Side-chain swaps in a minibinder against spore-associated protein A

The target, spore-associated protein A from Streptosporangiaceae: MKLSNLAMIGTIATATVAGSLITAMPASAASYGGQCGSGYSVVNSAPVGSSATMFLTYNNGYNCVVVIRNSKGSAQPMGAYLKKSSSESWTKKDTGNYTHYAGPIYLLAIDTCVDWAGKVGTAYNAEYRTNCG

The starting minibinder, 91 residues long: DNLKEFGKILVRWSKEFEGKKEFSDVMDEMEDLVDYMWKNEGKGLDKKKLNELLEKVMSSSKMRKLKRKFGKKARNFEKEVRSLFREIRKQ

Computed backbone of the complex, before any changes:
Amino acid sequence: MKLSNLAMIGTIATATVAGSLITAMPASAASYGGQCGSGYSVVNSAPVGSSATMFLTYNNGYNCVVVIRNSKGSAQPMGAYLKKSSSESWTKKDTGNYTHYAGPIYLLAIDTCVDWAGKVGTAYNAEYRTNCG
Amino acid sequence: DNLKEFGKILVRWSKEFEGKKEFSDVMDEMEDLVDYMWKNEGKGLDKKKLNELLEKVMSSSKMRKLKRKFGKKARNFEKEVRSLFREIRKQ
């Protein structure tokens, strides 16, 4: 059905990665990569320390959070957190040792505010009373 | 996309209920149902499990309170959700 990608000219060799010199350059802030799935659009973003960005996305009542490092790296503690603002605890979370991103995590929240947060290593950021309807 | 259609219905009915707490409380009751549907998106849904989760919402004290306060409007909401889930179970 779909035509194959025969238009890619001249790219046959596996990418060669220059090692330590690349790590000396400033990394760009992460862009949202679509981890929440089709139909979700970014409605907020905020930094998590200097090395990651947290994204809040939305689709027809469903909120989704991902926390994305600016560059992949060695696994480190990461977390994504989401709740209705009225909740006393983080009711949705994904925590672990990750190389690139935490999440996606999802919450149905209609006509109510959400709180959302990210953690990468010791860096933490939280946004409260957002996307209120 | 079953979750997308469900979300559209819930957003529309939230407006019909003017964002009242009683409707929001029913939305809280839907967490397990929504989680099940999300975890099984793109796969077959167990019809029995789906119906059990829907009935947990519809028989909840929150749903009974919505019906007491809003009468026919709440029964119409229930009817529309049940109609959607009937279609989902045919898949």
């Amino acid at each position: 059905m779909k035509l194959s990608n025969l238009a890619m000219i001249g790219t046959i060799a596996t990418a060669t990665v220059a090692g330590s010199l690349i790590t000396a350059m400033p990394a760009s802030a992460a862009s949202y990569g679509g981890q929440c799935g089709s139909g979700y659009s970014v409605v907020n973003s905020a930094p998590v320390g200097s090395s990651a960005t947290m994204f809040l996305t939305y689709n027809n009542g469903y909120n989704c959070v991902v926390v994305i490092r600016n560059s992949k790296g060695s696994a480190q503690p990461m977390g994504a957190y989401l709740k209705k603002s009225s909740s006393e605890s983080w009711t949705k979370k994904d925590t672990g040792n990750y190389t690139h991103y935490a999440g996606p995590i999802y919450l149905l929240a209609i006509d109510t505010c959400v709180d959302w947060a990210g953690k990468v290593g010791t860096a933490y950021n939280a946004e409260y009373r957002t996307n209120c309807g | 996309d079953n979750l997308k259609e469900f979300g559209k219905i819930l957003v529309r009915w939230s407006k019909e209920f003017e964002g009242k707490k009683e409707f929001s409380d029913v939305m809280d009751e839907m967490e397990d149902l929504v989680d099940y549907m999300w975890k099984n998106e793109g796969k077959g849904l167990d019809k029995k499990k789906l119906n059990e989760l829907l009935e947990k919402v519809m028989s909840s004290s929150k749903m009974r309170k919505l019906k007491r306060k809003f009468g026919k409007k709440a029964r119409n909401f229930e009817k529309e959700v049940r109609s959607l889930f009937r279609e989902i179970r045919k898949q």

The site combined target strands carrying Tyr62, Lys84, Lys92, Tyr106 and Leu108 with loops carrying Asn60, Ile110 and Asp111. The binder's first helix lay against Tyr62, Leu108 and those loops, while its second helix met both tyrosines and both lysines. All structures and binding outcomes here were predicted by computer, and none came from an assay. Each variant made one swap in the working design, meaning the best binder up to that point.

The first variant changed glycine 7 to leucine in the first helix, where the glycine only grazed target Asn60 and Tyr62. The predicted effect was negative, and the binder could not be placed reliably. The helix probably sat too close to the target here to admit a large side chain.

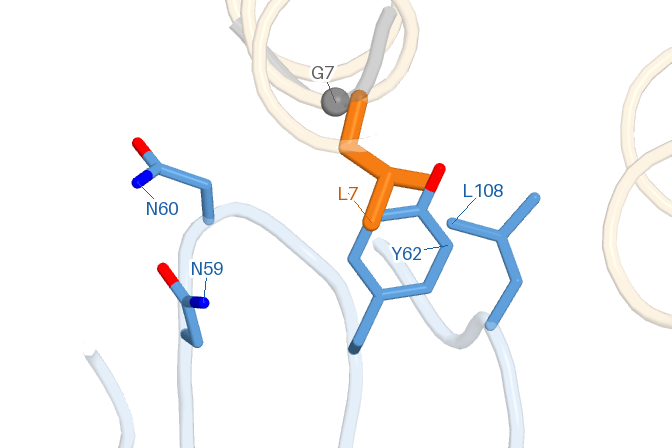
Glycine 7 to leucine overlaid on the earlier pose, with the old residue gray, the new one orange, and target Asn59, Asn60, Tyr62 and Leu108 blue. Dashes in these pictures mark polar contacts in a single prediction; the discussion ignores those that don't recur across predictions.

Leucine 10 to histidine replaced a side chain that rested against target Leu108. This swap was expected to hurt. No dependable binding pose emerged, perhaps because a polar ring made a poor partner for a hydrophobic leucine.

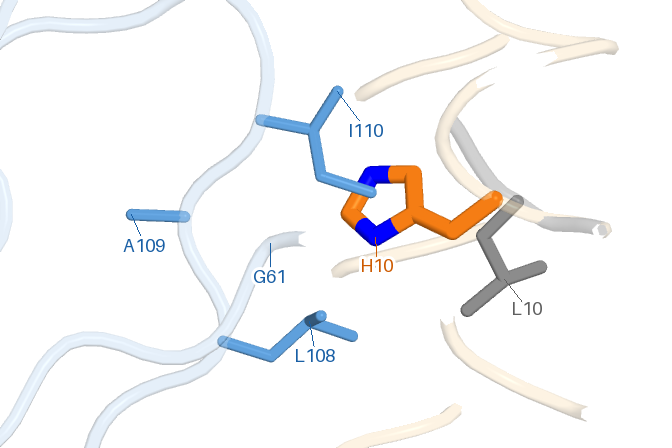
Leucine 10 to histidine overlaid on the earlier pose, near target Leu108 and Ile110.

In the second helix, valine 26 to phenylalanine altered a residue with no lasting target contact. The prediction was essentially unchanged, and the swap was not kept. The phenylalanine found no steady partner on the target either, which likely explained the indifference.

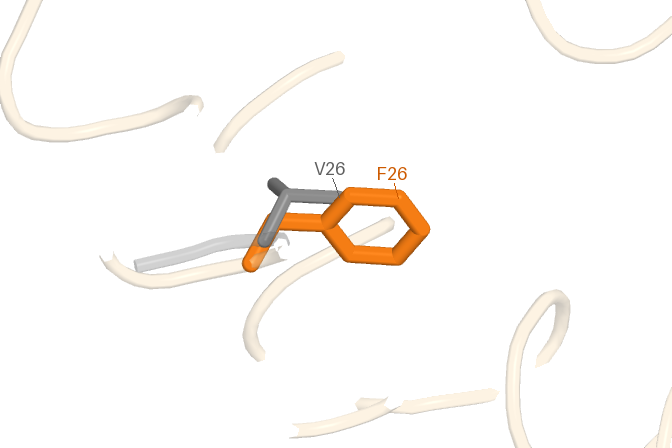
Valine 26 to phenylalanine, with no target residue close enough to draw.

Aspartate 28 to lysine reversed the charge of a second-helix residue that formed a salt bridge with target Lys84. The effect on predicted binding was negative, and the pose became uncertain. Presumably an attraction had given way to repulsion between lysines.

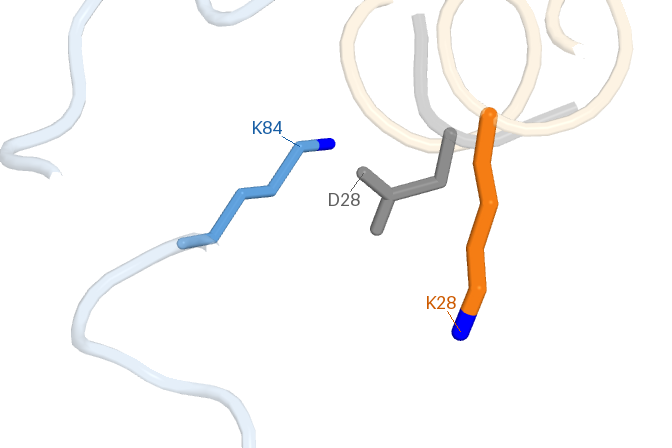
Aspartate 28 to lysine beside target Lys84.

Serine 14 to arginine changed the first-helix residue that hydrogen bonded to target Asp111. It was expected to hurt, and the complex had no trustworthy arrangement. Arginine can pair with aspartate, but it may have been too long for a gap that serine already spanned.

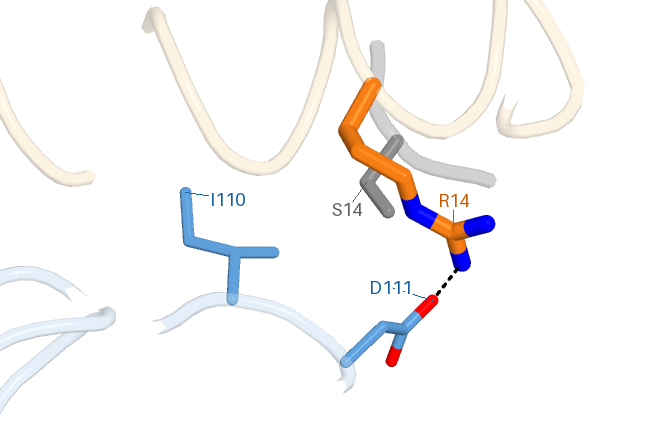
Serine 14 to arginine with target Ile110 and Asp111.

Near the start of the first helix, leucine 3 to glycine removed a side chain lying against target Tyr62, at a position also linked to that tyrosine by a backbone hydrogen bond. The predicted effect was negative, with no clear placement of the binder. Glycine offers nothing to pack with and tends to loosen helices, and either could have mattered.

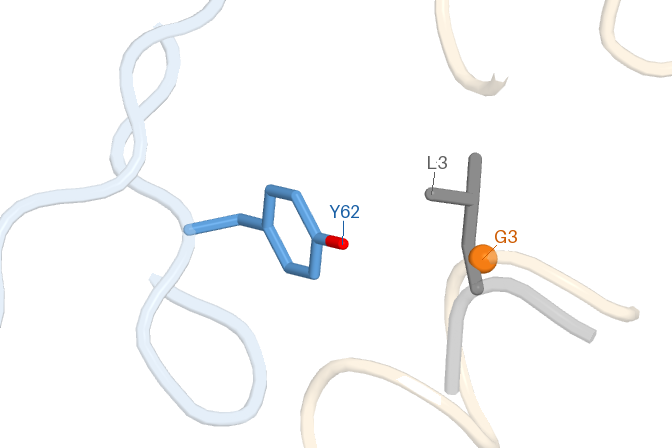
Leucine 3 to glycine next to target Tyr62.

Leucine 10 to valine shortened the side chain touching target Leu108 while keeping it hydrophobic. This was expected to hurt binding, and the pose was unreliable. Taken with the histidine result, it suggested that the position needed leucine's reach and shape as well as its nonpolar character.

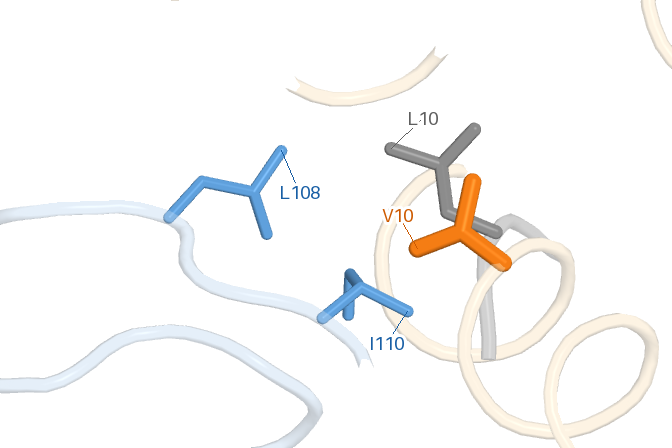
Leucine 10 to valine with target Leu108 and Ile110.

Serine 14 to lysine put a flexible, positive side chain in place of the hydrogen-bond partner of target Asp111. The predicted effect was negative, and no convincing complex formed in the model. As with arginine, a complementary charge apparently could not make up for the extra length.

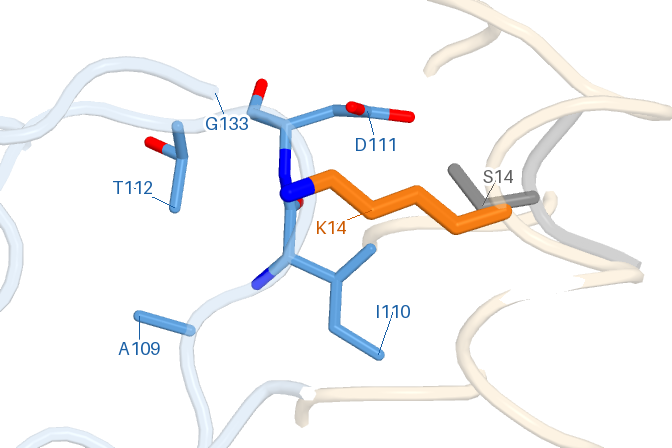
Serine 14 to lysine overlaid on the earlier pose, near target Ile110, Asp111 and Thr112.

Valine 11 to tyrosine enlarged a first-helix residue nestled against target Asn60 and Ile110. The swap was expected to hurt, and it left the binder's position in doubt. A long, rigid aromatic side chain may not have fitted between those target loops.

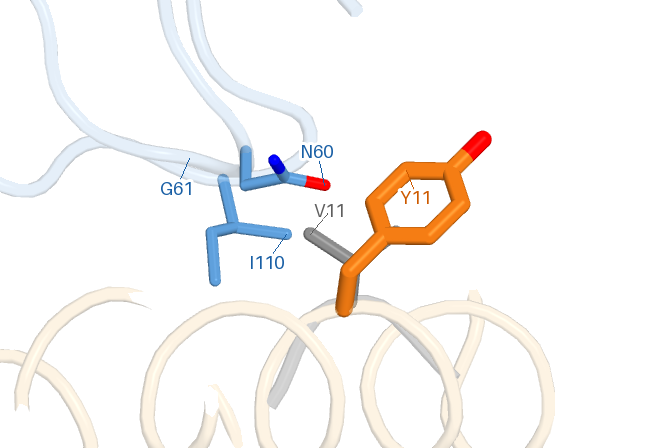
Valine 11 to tyrosine overlaid on the earlier pose, near target Asn60, Gly61 and Ile110.

Glycine 7 to serine added a small polar group where the binder skimmed target Asn60 and Tyr62. Its predicted effect was negative, with no settled pose. Since both serine and leucine fared worse, the likeliest reading was that this spot had little room for any side chain.

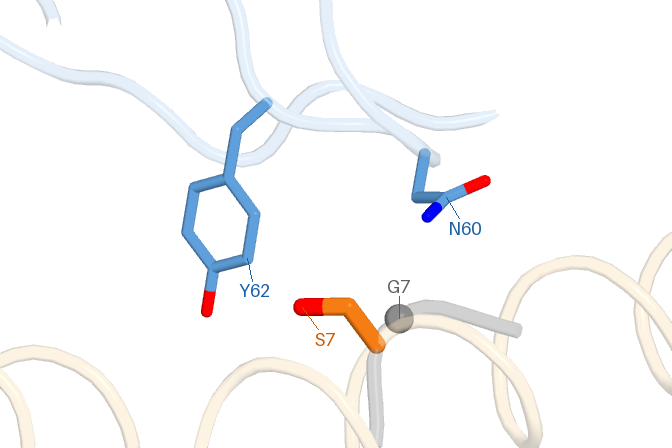
Glycine 7 to serine with target Asn60 and Tyr62.

Next door, phenylalanine 6 to tryptophan widened a ring that only brushed target Tyr62. The change was expected to hurt, and the binder could not be positioned with confidence. So slight an original contact did not explain the result.

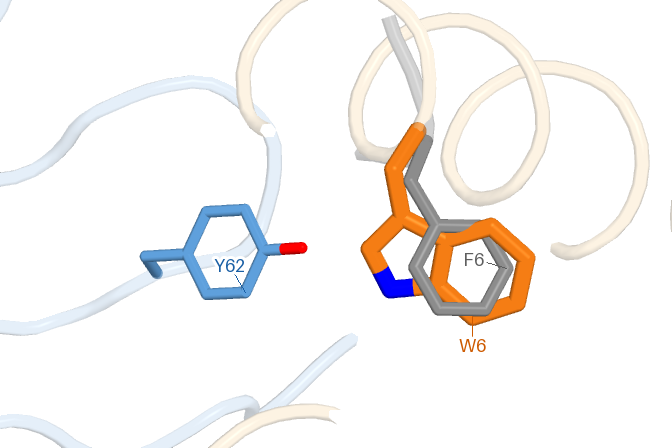
Phenylalanine 6 to tryptophan overlaid on the earlier pose, beside target Tyr62.

Valine 34 to alanine trimmed a second-helix side chain that leaned on target Tyr62. The predicted effect was negative, and the binding geometry was left unresolved. Alanine was probably too short to cover the ring. The starting sequence thus remained the working design.

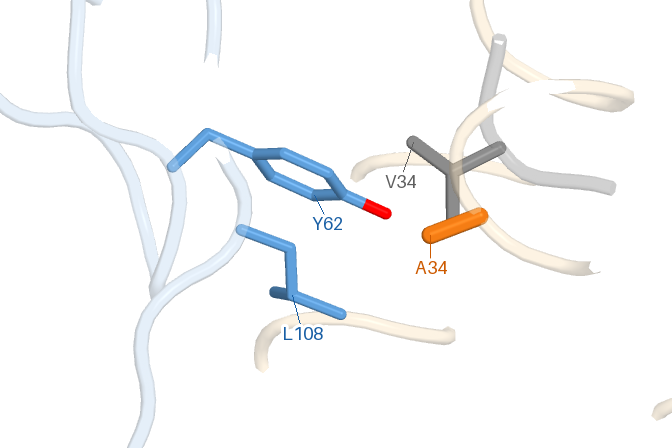
Valine 34 to alanine with target Tyr62 and Leu108.

Lysine 4 to aspartate placed a short acidic side chain early in the first helix, where the lysine had made only glancing contact with target Asn60. The predicted effect was strongly positive, and this variant became the working design. Binder Asp4 hydrogen bonded to target Asn59. A carboxylate readily accepts a hydrogen bond from an amide, and a short side chain loses little freedom in doing so, which plausibly anchored this end of the helix. Negative charge near a helix's amino terminus may also have steadied it.

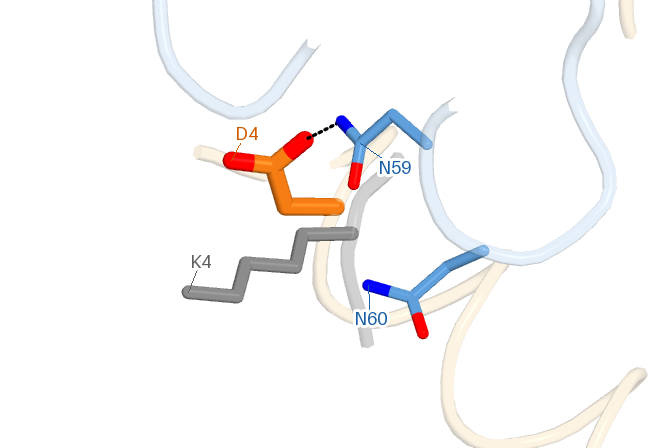
Lysine 4 to aspartate with target Asn59 and Asn60.

Tryptophan 38 to isoleucine shrank a second-helix residue that, in the new working design, lay across target Tyr62, Tyr106 and Leu107. This was expected to help and was carried forward. Binder Ile38 retained only the Tyr106 contact, while binder Leu10 now also reached target Ile110. Removing the bulky ring may have let the helices settle more comfortably, even though this position touched less of the target.

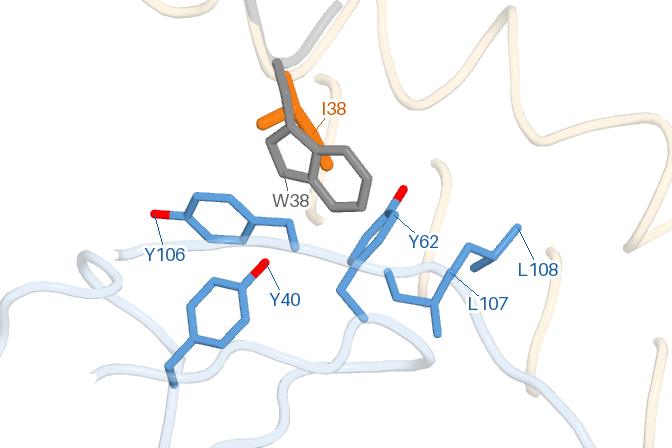
Tryptophan 38 to isoleucine with target Tyr62, Tyr106 and Leu107.

Glutamate 31 to glutamine neutralized a second-helix residue that formed a salt bridge with target Lys92. The predicted effect was positive, so the swap joined the working design. Binder Gln31 sat against target Leu107 and hydrogen bonded to the backbone of Leu108. Elsewhere, binder Ser24 gained a hydrogen bond to target Lys84 and binder Met27 met target Leu108, while binder Leu10 and Val34 lost touch with target Ile110 and Leu108, respectively. Unlike a carboxylate, an amide can donate hydrogen bonds, and it is cheaper to bury, which probably suited this stretch of strand.

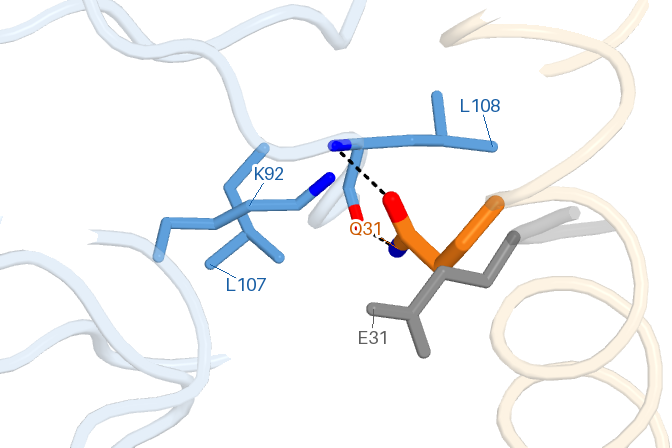
Glutamate 31 to glutamine with target Lys92, Leu107 and Leu108.

Methionine 27 to leucine altered the second-helix residue that had just come into contact with target Leu108. It was expected to help, and the working design took it on. Binder Leu27 touched Ile110 as well as Leu108 on the target, so its branched, less flexible side chain likely filled that hydrophobic patch better.

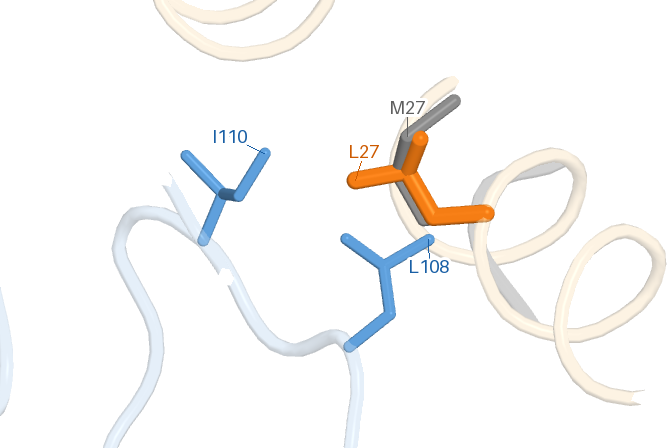
Methionine 27 to leucine with target Leu108 and Ile110.

Glutamine 31 to methionine replaced a residue that lay against target Lys92 and Leu107 and hydrogen bonded to the Leu108 backbone. Here the predicted effect was strongly negative, and glutamine stayed. Binder Met31 contacted only target Lys92. With glutamate also inferior, the position seemed to depend on a neutral amide able to bond to the strand.

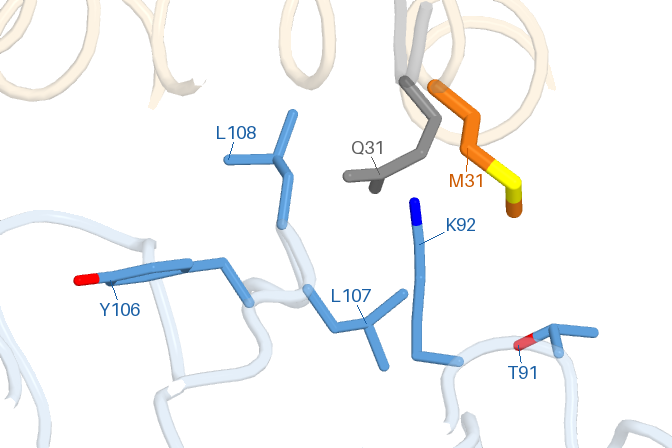
Glutamine 31 to methionine with target Lys92, Leu107 and Leu108.

Valine 11 to leucine modestly lengthened the side chain touching target Asn60 and Ile110. The predicted effect was about neutral, so valine was retained. Binder Leu11 kept the same partners, although binder Ser14 no longer rested on target Ile110. The position apparently tolerated a slightly larger aliphatic group, in contrast to tyrosine, without profiting from it.

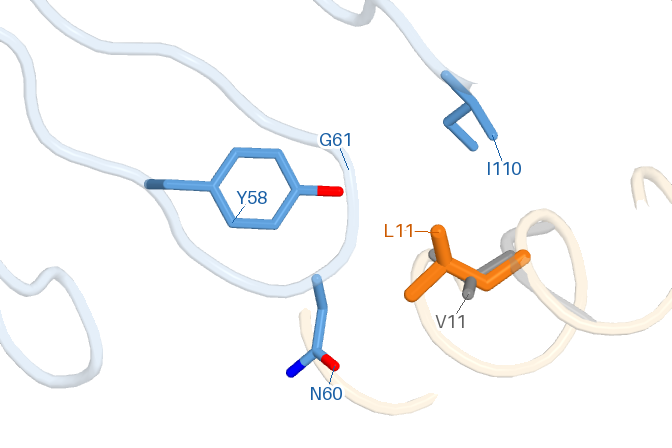
Valine 11 to leucine with target Tyr58, Asn60, Gly61 and Ile110.

The best design overall combined lysine 4 to aspartate, methionine 27 to leucine, glutamate 31 to glutamine and tryptophan 38 to isoleucine. Its predicted binding was far better than that of the start, and its interface was modelled with confidence.

Its sequence: DNLDEFGKILVRWSKEFEGKKEFSDVLDEMQDLVDYMIKNEGKGLDKKKLNELLEKVMSSSKMRKLKRKFGKKARNFEKEVRSLFREIRKQ

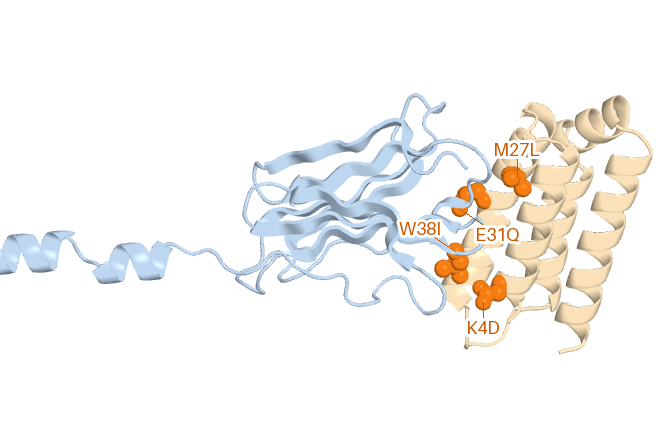
The whole final complex, with the target pale blue, the binder pale orange and the side chains that differ from the start as orange spheres.

Against this target, the predictions favored a contact surface of medium-sized aliphatic side chains. Binder Leu3 and Val34 covered target Tyr62, binder Leu10, Val11 and Leu27 covered the target's Leu108 and Ile110 patch, and binder Ile38 met target Tyr106. Glycine was preferred at binder position 7, where the final model showed a backbone hydrogen bond to target Tyr62.

Around that surface they favored closely matched polar groups: binder Asp4 for target Asn59, a small Ser14 for target Asp111, and the amide of Gln31 for the target's Leu108 backbone. Binder Asp28 and Ser24 engaged target Lys84, and binder Asp35 paired with target Lys92, although positions 24 and 35 were never varied. On the binder, the predictions argued against adding a side chain at 7, shortening 3, 10 or 34, putting histidine at 10, using the bulkiest aromatics at 6, 11 or 38, placing positive charge at 4, 14 or 28, and giving up the amide at 31.